# A minibinder against an ArsR/SmtB regulator from Thermosulfurimonas

A phenylalanine just beyond a pair of prolines is the most distinctive residue of this site, which spans helices, strands and loops. The target was a metalloregulator of the ArsR/SmtB transcription factor family from Thermosulfurimonas, and the binder was an 82-residue helical miniprotein. All structures and binding outcomes here came from a predictive model, and none was measured.

Target sequence: MKRLTRRFKALGDGTRLSLLVLLSERPCCVCELAAALNLSQPTVTRHLQKLSDAGFVSAERHGFFQIYRLAPEDEEARRLLALTFEALKDDPAAEALREKLRRLEVGPPFLRKEVCGPCTGPEEKTLAEKEG

Starting binder: QEEDDYYRNYYRQFRYFYSFINPQIDHRRFMIDASRGSGDSDYYRRKLRYWEEVREEFLEEFEERGDGFDVEAFWRDFRRRR

This is the structural model for those sequences.
Amino acid sequence: MKRLTRRFKALGDGTRLSLLVLLSERPCCVCELAAALNLSQPTVTRHLQKLSDAGFVSAERHGFFQIYRLAPEDEEARRLLALTFEALKDDPAAEALREKLRRLEVGPPFLRKEVCGPCTGPEEKTLAEKEG
Amino acid sequence: QEEDDYYRNYYRQFRYFYSFINPQIDHRRFMIDASRGSGDSDYYRRKLRYWEEVREEFLEEFEERGDGFDVEAFWRDFRRRR
């Protein structure tokens, strides 16, 4: 019961549903997701962590960048994602997000100056806080 | 900037571009399975073929050019042809 509650709480948020729609298109760095949603990278990272803790997504570090992808950890998570995407299949807001992501330049994070601004801000702050 | 200097290393450009390609392929394989019973699987199969071509041409050009390889030029030129 506790795991299923955590998963429904994770899915019960418009921003997190928007993140899942974007990630259904392709793996993304945090900066691309932040740009597509017009949110700060720390805000997007907090939402992605909630989706990760619920078993829906995973991250991989590529140097100074975090890359997120759909990664359901078990059959329950997979079926919840499938239900979510089916429910949003014809949703105009979801389609607008997919189109916005498709218009962003696709490429490795280190070649993407036009897609994102500097990627050192919030992550550098977090590292400085830890060392202080 | 330190990030830009880190990624200008020739071997890091190869490593991170190759590791950028592989998740694109894995994602489309995942979505093909997840979209069974709908028409969307043809869309993901076309995207899978695209990324398999990226990987194939990247590896060929890297081997051919050796230390003359420029990942930014490769990626720009590949996208313009497609």
């Amino acid at each position: 019961m506790k795991r299923l509650t955590r998963r429904f709480k994770a899915l019960g948020d418009g921003t997190r549903l928007s993140l899942l729609v974007l990630l259904s298109e392709r793996p993304c760095c945090v900066c691309e997701l932040a740009a597509a949603l017009n949110l700060s990278q720390p805000t997007v990272t907090r939402h992605l962590q909630k989706l990760s803790d619920a078993g829906f997504v995973s991250a991989e570090r590529h140097g100074f960048f975090q890359i997120y992808r759909l990664a359901p950890e078990d059959e329950e998570a997979r079926r919840l994602l499938a239900l979510t995407f089916e429910a949003l299949k014809d949703d105009p807001a979801a389609e607008a997000l997919r189109e916005k992501l498709r218009r962003l330049e696709v490429g490795p994070p280190f070649l993407r100056k036009e897609v994102c601004g500097p990627c050192t801000g919030p992550e550098e702050k977090t590292l400085a806080e830890k060392e202080g | 900037q330190e990030e830009d200097d880190y990624y200008r290393n020739y071997y890091r450009q190869f490593r991170y571009f190759y590791s950028f390609i592989n998740p694109q392929i894995d994602h489309r394989r995942f979505m093909i399975d997840a979209s069974r019973g709908s028409g969307d699987s043809d869309y993901y199969r076309r995207k899978l073929r695209y990324w398999e071509e990226v990987r194939e041409e990247f590896l060929e050009e890297f081997e051919e050019r050796g230390d003359g390889f420029d990942v930014e030029a490769f990626w720009r030129d590949f996208r313009r042809r497609r």

Each variant was made from the parent, the best design up to that point, and compared with it.

## The first helix and the target's loops

F20V, in the binder's first helix, ranked lower than the starting design and was dropped. Neither could be placed on the target with confidence, so contacts could not explain the difference.

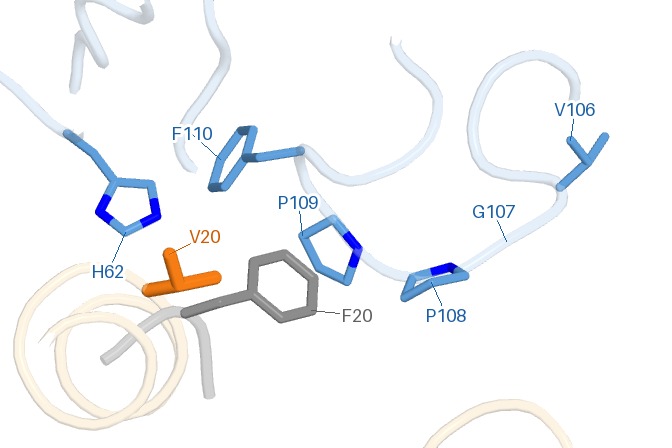
F20V near target Val106, Gly107 and Pro108, with the old side chain gray, the new one orange and target residues blue. Each close-up shows one of several predicted models, with close polar atoms joined by dashes; the discussion ignores those that don't recur across predictions.

R28Y ranked higher and became the parent. The binder now had a defined pose, with Tyr28 hydrogen-bonded to the backbone of target Glu25. Removing a positive charge near target Arg26 may also have helped.

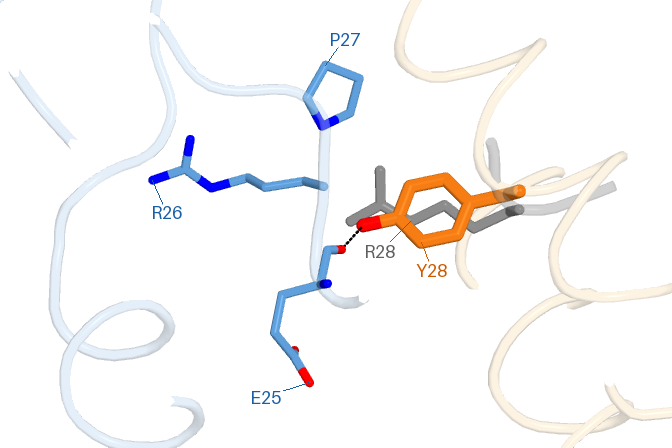
R28Y beside target Glu25, Arg26 and Pro27.

Q24M made no appreciable difference and was not kept. Binder Gln24 had rested against target Pro27, and methionine reached Arg26 as well, to no evident benefit.

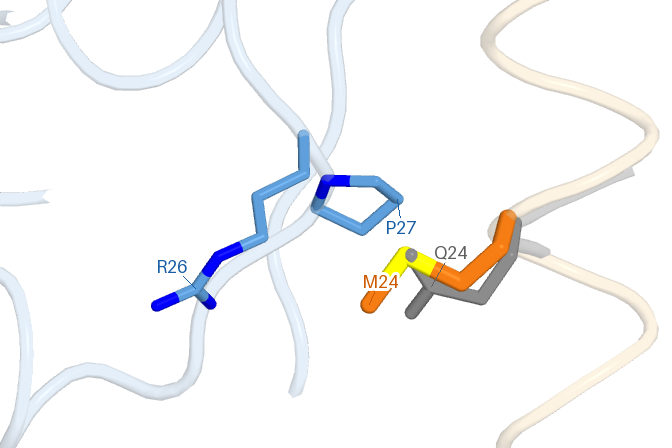
Q24M with target Arg26 and Pro27.

## The target's aromatic patch and the Ser24 loop

Y7M+F30D was predicted to be very harmful, leaving no reliable pose. In the parent, binder Tyr7 lay against target Phe64, Phe65 and Phe110 and hydrogen-bonded to the Phe64 backbone, while binder Phe30 covered target Leu70 and Pro72. A carboxylate would suit that greasy surface poorly, but either mutation could have been responsible.

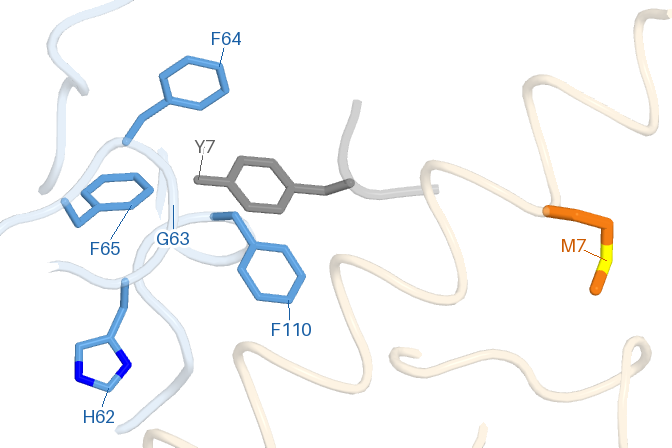
Y7M near target Phe64, Phe65 and Phe110, with the variant laid onto the parent's pose.

Y7F alone ranked lower. Without its hydroxyl, the ring kept no consistent contact with the target, suggesting that the hydrogen bond had held it in place. Binder Asp4 also lost a salt bridge to target Lys113, and binder His27 its bond to the target's Glu25 backbone. New contacts at target Phe85 and Glu105 did not compensate.

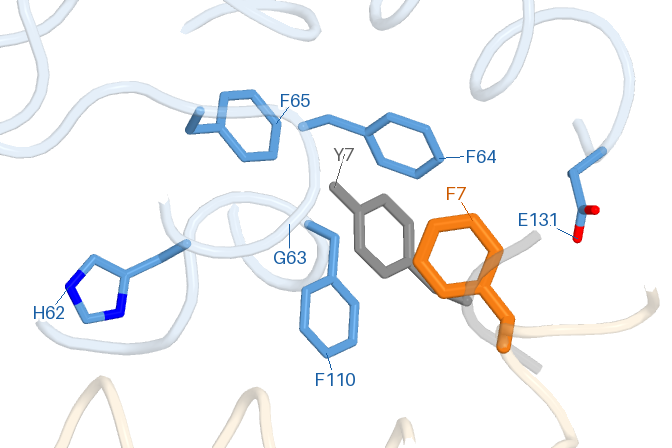
Y7F with target Phe64, Phe65 and Phe110.

Y6L+V71N was computed to be strongly unfavorable, and the pose became uncertain. Binder Tyr6 had leaned on target Phe64, and Val71, in the binder's third helix, on target Phe110. Both mutations plausibly weakened nonpolar packing, although their effects could not be separated.

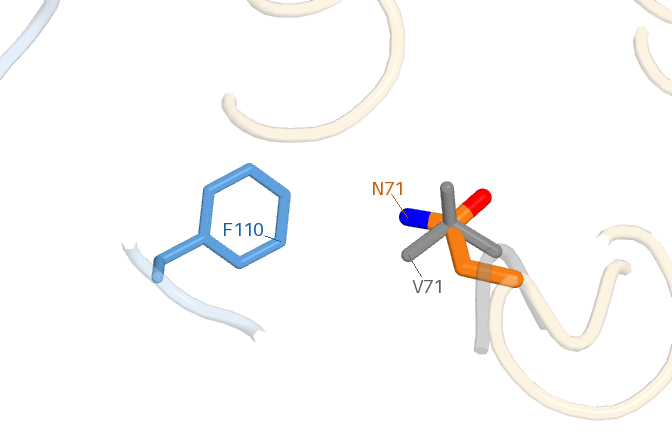
V71N near target Phe110, with the variant laid onto the parent's pose.

Y7F+H27A ranked far lower, again without a dependable pose. Binder His27 had fitted along the target from Ser24 to Pro27, hydrogen-bonding to the backbone of Ser24 and Glu25. Since Y7F alone cost less, losing an imidazole that both packed and bonded probably added to the damage. The R28Y design remained the parent.

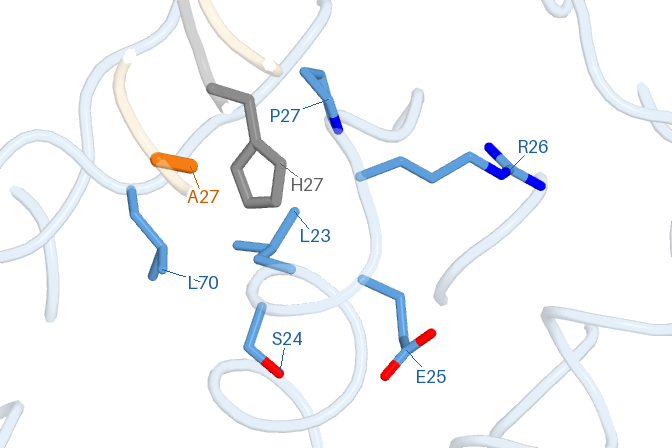
H27A beside target Ser24, Glu25, Arg26 and Pro27.

## The Phe85 helix and the proline stretch

A34L was predicted to improve binding greatly and was carried forward. Alanine, late in the binder's first helix, had made no lasting contact, whereas leucine reached target Arg78, Ala82 and Phe85, apparently filling a vacant hydrophobic spot. Binder Asp33 gained a backbone hydrogen bond to target Arg78, although binder Arg36 came close to that same positive charge. Binder Tyr7 lost its bond to target Phe64 and its contact with Phe65, so these were evidently dispensable in this design.

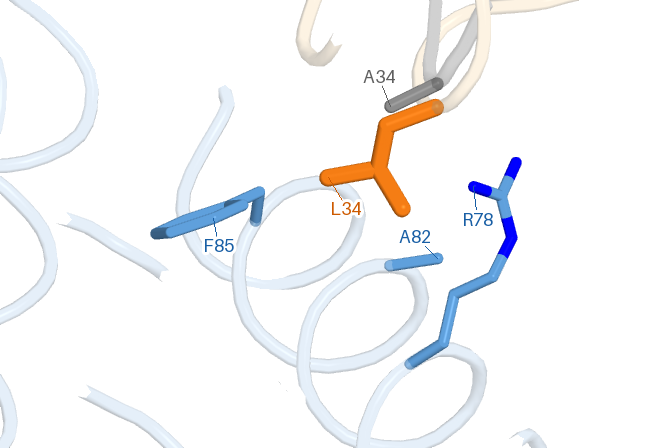
A34L with target Arg78, Ala82 and Phe85.

F17W+Y44I ranked lower and was discarded. Binder Trp17 met target Pro108 just as phenylalanine had, while isoleucine in the second helix gave up Tyr44's glancing contact with target Ser24. Binder Tyr7 also left target Phe110. These small changes did not clearly explain the result.

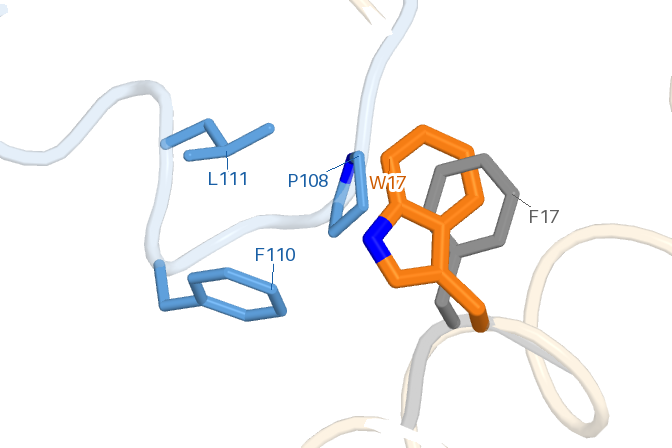
F17W near target Pro108, Phe110 and Leu111.

F20W was predicted to be harmless, but no improvement on the parent. Binder Phe20 had lain across target Val106, Gly107 and Pro108, and tryptophan shifted along to cover Gly107 through Pro109. This stretch, with little side-chain bulk, seemed to accept either flat ring, though binder Tyr7, Tyr16 and Trp75 each lost a contact.

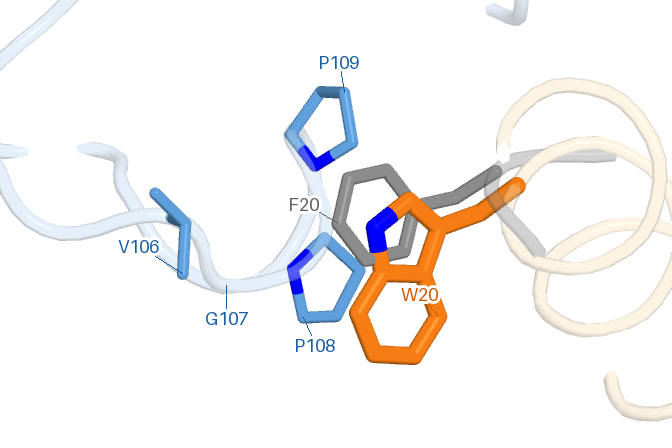
F20W along target Val106 to Pro109.

## The acidic residues Glu25 and Glu60

P23T+D40R was computed to be favorable and became the parent. Binder Pro23 had only grazed target Pro27; threonine settled against it and hydrogen-bonded to target Glu60, and may also have regularized the helix. In the second helix, Asp40 had brushed target Lys89, whereas Arg40 formed a salt bridge with target Glu25, despite the nearby positive charges of target Arg98 and Arg102. Either mutation could have supplied the gain.

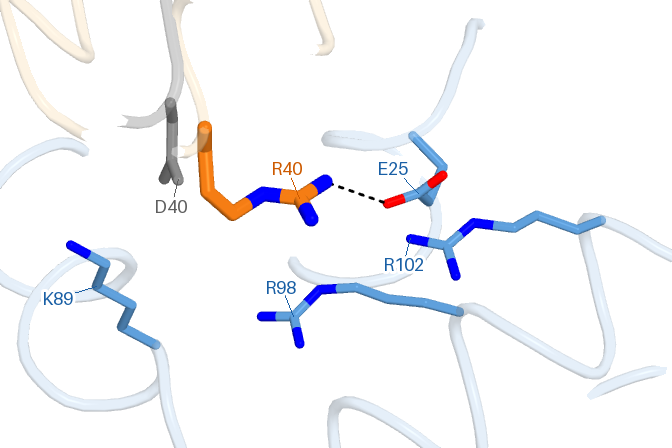
D40R among target Glu25, Lys89, Arg98 and Arg102.

T23M+D33E left the ranking essentially unchanged and was not adopted. Binder Met23 traded the hydrogen bond for broader contact with target Pro27, Glu60, Ile67 and Arg69. Binder Glu33 made only marginal contact with target Arg78, where aspartate had formed a salt bridge. Gains and losses may have cancelled.

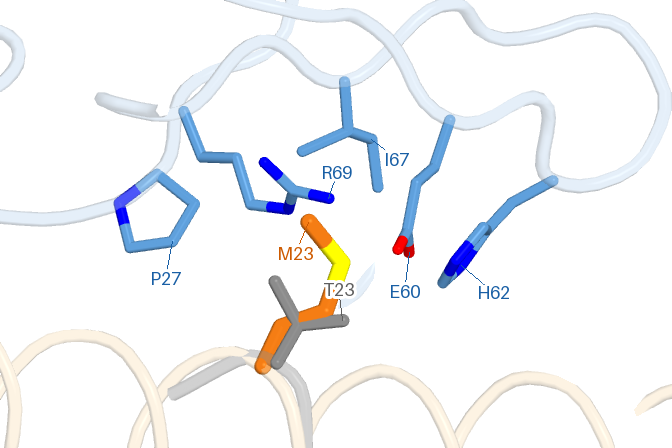
T23M with target Pro27, Glu60, Ile67 and Arg69.

## The surface around Phe85 and Leu70

M31A+Y43L was predicted to impair binding, so the parent stood. Binder Met31 had spanned target Ser24 and Phe85, and binder Tyr43 had both touched and hydrogen-bonded to target Glu25. Neither replacement held a steady contact, presumably because alanine was too short and leucine had no hydroxyl, but the cost could not be assigned to either.

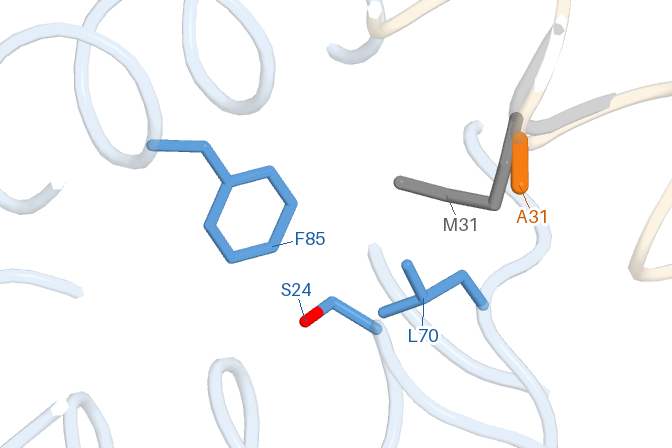
M31A near target Ser24, Leu70 and Phe85.

F30A ranked far lower. Binder Ala30 no longer reached target Leu70 or Pro72, and binder His27 lost its packing against target Glu25. Binder Met31 moved onto target Leu70 and binder Leu34 onto target Leu81, but neither appeared to replace the missing bulk.

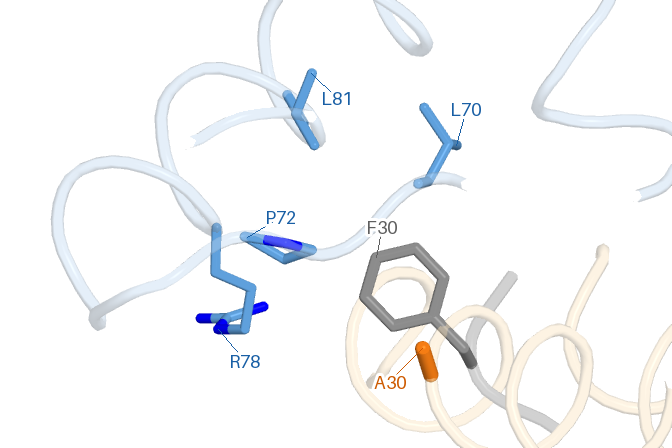
F30A with target Leu70, Pro72, Arg78 and Leu81.

F30L was computed to be neutral, and phenylalanine stayed. Leucine preserved the contacts with target Leu70 and Pro72, while binder Leu34 picked up target Leu81. Taken with the alanine result, this suggested that the position needed hydrophobic bulk, which did not have to be aromatic.

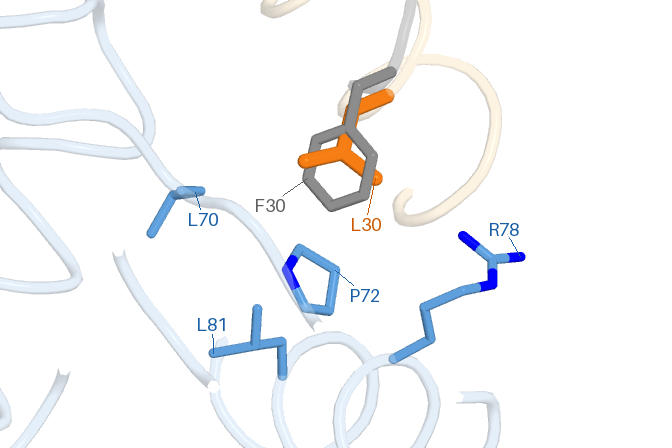
F30L with target Leu70, Pro72, Arg78 and Leu81.

## The His62 strand and neighboring loops

Y16L+S19Q was predicted to be helpful and became the parent. Binder Leu16 kept the tyrosine's contacts with target His62, Gly63 and Phe110. Binder Ser19 had scarcely reached target His62, but the longer glutamine lay against it and hydrogen-bonded to target Glu60 and the Arg61 backbone. Binder Thr23 also gained packing and a hydrogen bond with target His62. An amide suits such a polar strand, making Gln19 a plausible source of the gain, though it was not tested alone.

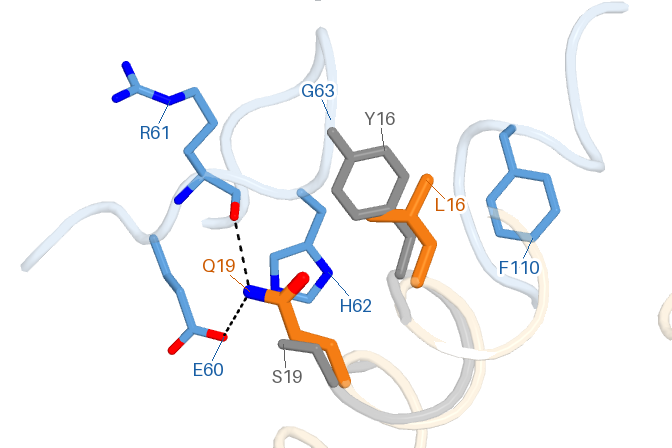
Y16L+S19Q with target Glu60, Arg61, His62, Gly63 and Phe110.

F20W, tried on this new parent, ranked about level with it and was not kept. Tryptophan retained the contacts with target Val106 through Pro108 and added His62, while binder Phe17 reached target Phe110. The extra surface brought no predicted advantage.

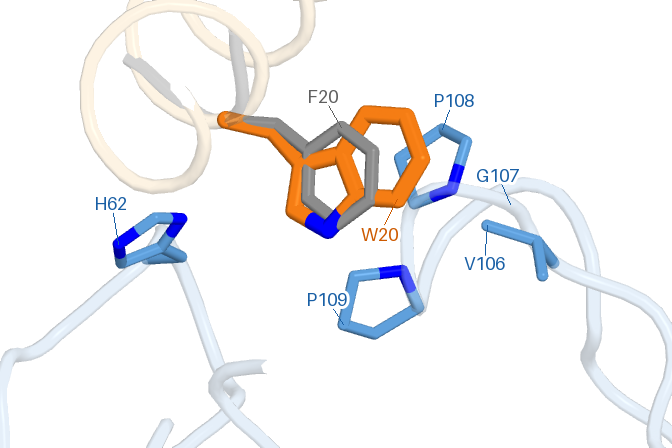
F20W with target His62 and Val106 to Pro109.

L16F+H27N ranked lower. Binder Phe16 met the same target residues as leucine, but binder Asn27 touched only target Pro27, losing histidine's bond to the Ser24 backbone and its packing from Ser24 to Arg26. Binder Met31 also slipped from target Phe85 to Leu70. The contacts pointed toward H27N, consistent with the earlier H27A variant, although neither mutation at that position was isolated.

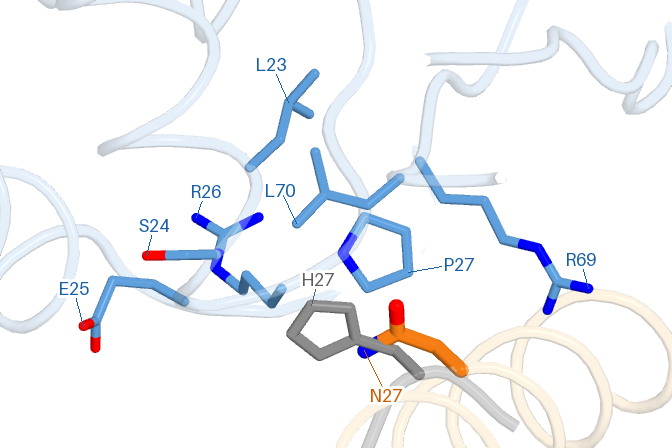
H27N beside target Ser24, Glu25, Arg26 and Pro27.

## The whole interface

The best design overall carried Y16L+S19Q+P23T+R28Y+A34L+D40R. It ranked far higher than the start and had a confidently predicted interface.

Final binder: QEEDDYYRNYYRQFRLFYQFINTQIDHYRFMIDLSRGSGRSDYYRRKLRYWEEVREEFLEEFEERGDGFDVEAFWRDFRRRR

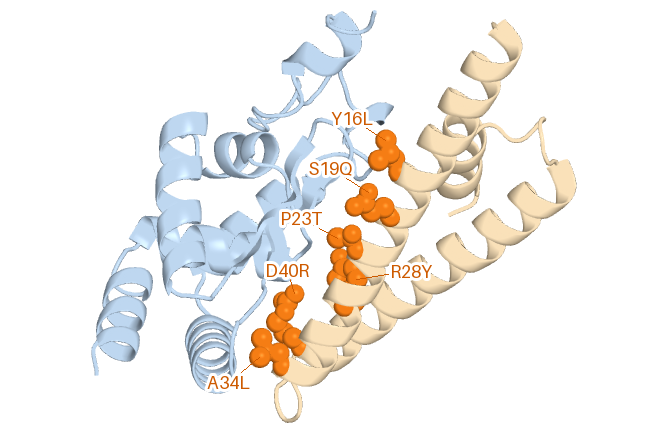
The final complex, with the target pale blue, the binder pale orange and side chains that differ from the start as orange spheres.

The predictions favored a long first helix carrying most of the interface, with hydrophobic anchors toward its far end. Binder position 34 did best with leucine against target Arg78, Ala82 and Phe85, and position 30 needed a large nonpolar group, phenylalanine or leucine, over target Leu70 and Pro72. Binder Met31 lay between them, against target Ser24 and Phe85. At position 20, either phenylalanine or tryptophan suited the target's Gly107 and Pro108, with binder Leu16 and Phe17 covering target Phe110 and Pro108 nearby.

Between these patches, the favored side chains made hydrogen bonds: binder His27 and Tyr28 to the backbone of target Ser24 and Glu25, and binder Gln19 and Thr23 to the strand from target Glu60 to His62. From the second helix, Arg40 and Tyr43 engaged target Glu25. From the third, Trp75 met target Val106 and Leu111, and Arg79 paired with target Glu105, though neither binder position was varied.

The predictions argued most clearly against alanine at binder positions 30 and 34 and, less directly, against valine at 20, aspartate at 30, replacing His27, or trimming Met31 and Tyr43 together. Simply enlarging a side chain already in contact, as at positions 20 and 24, earned no predicted gain.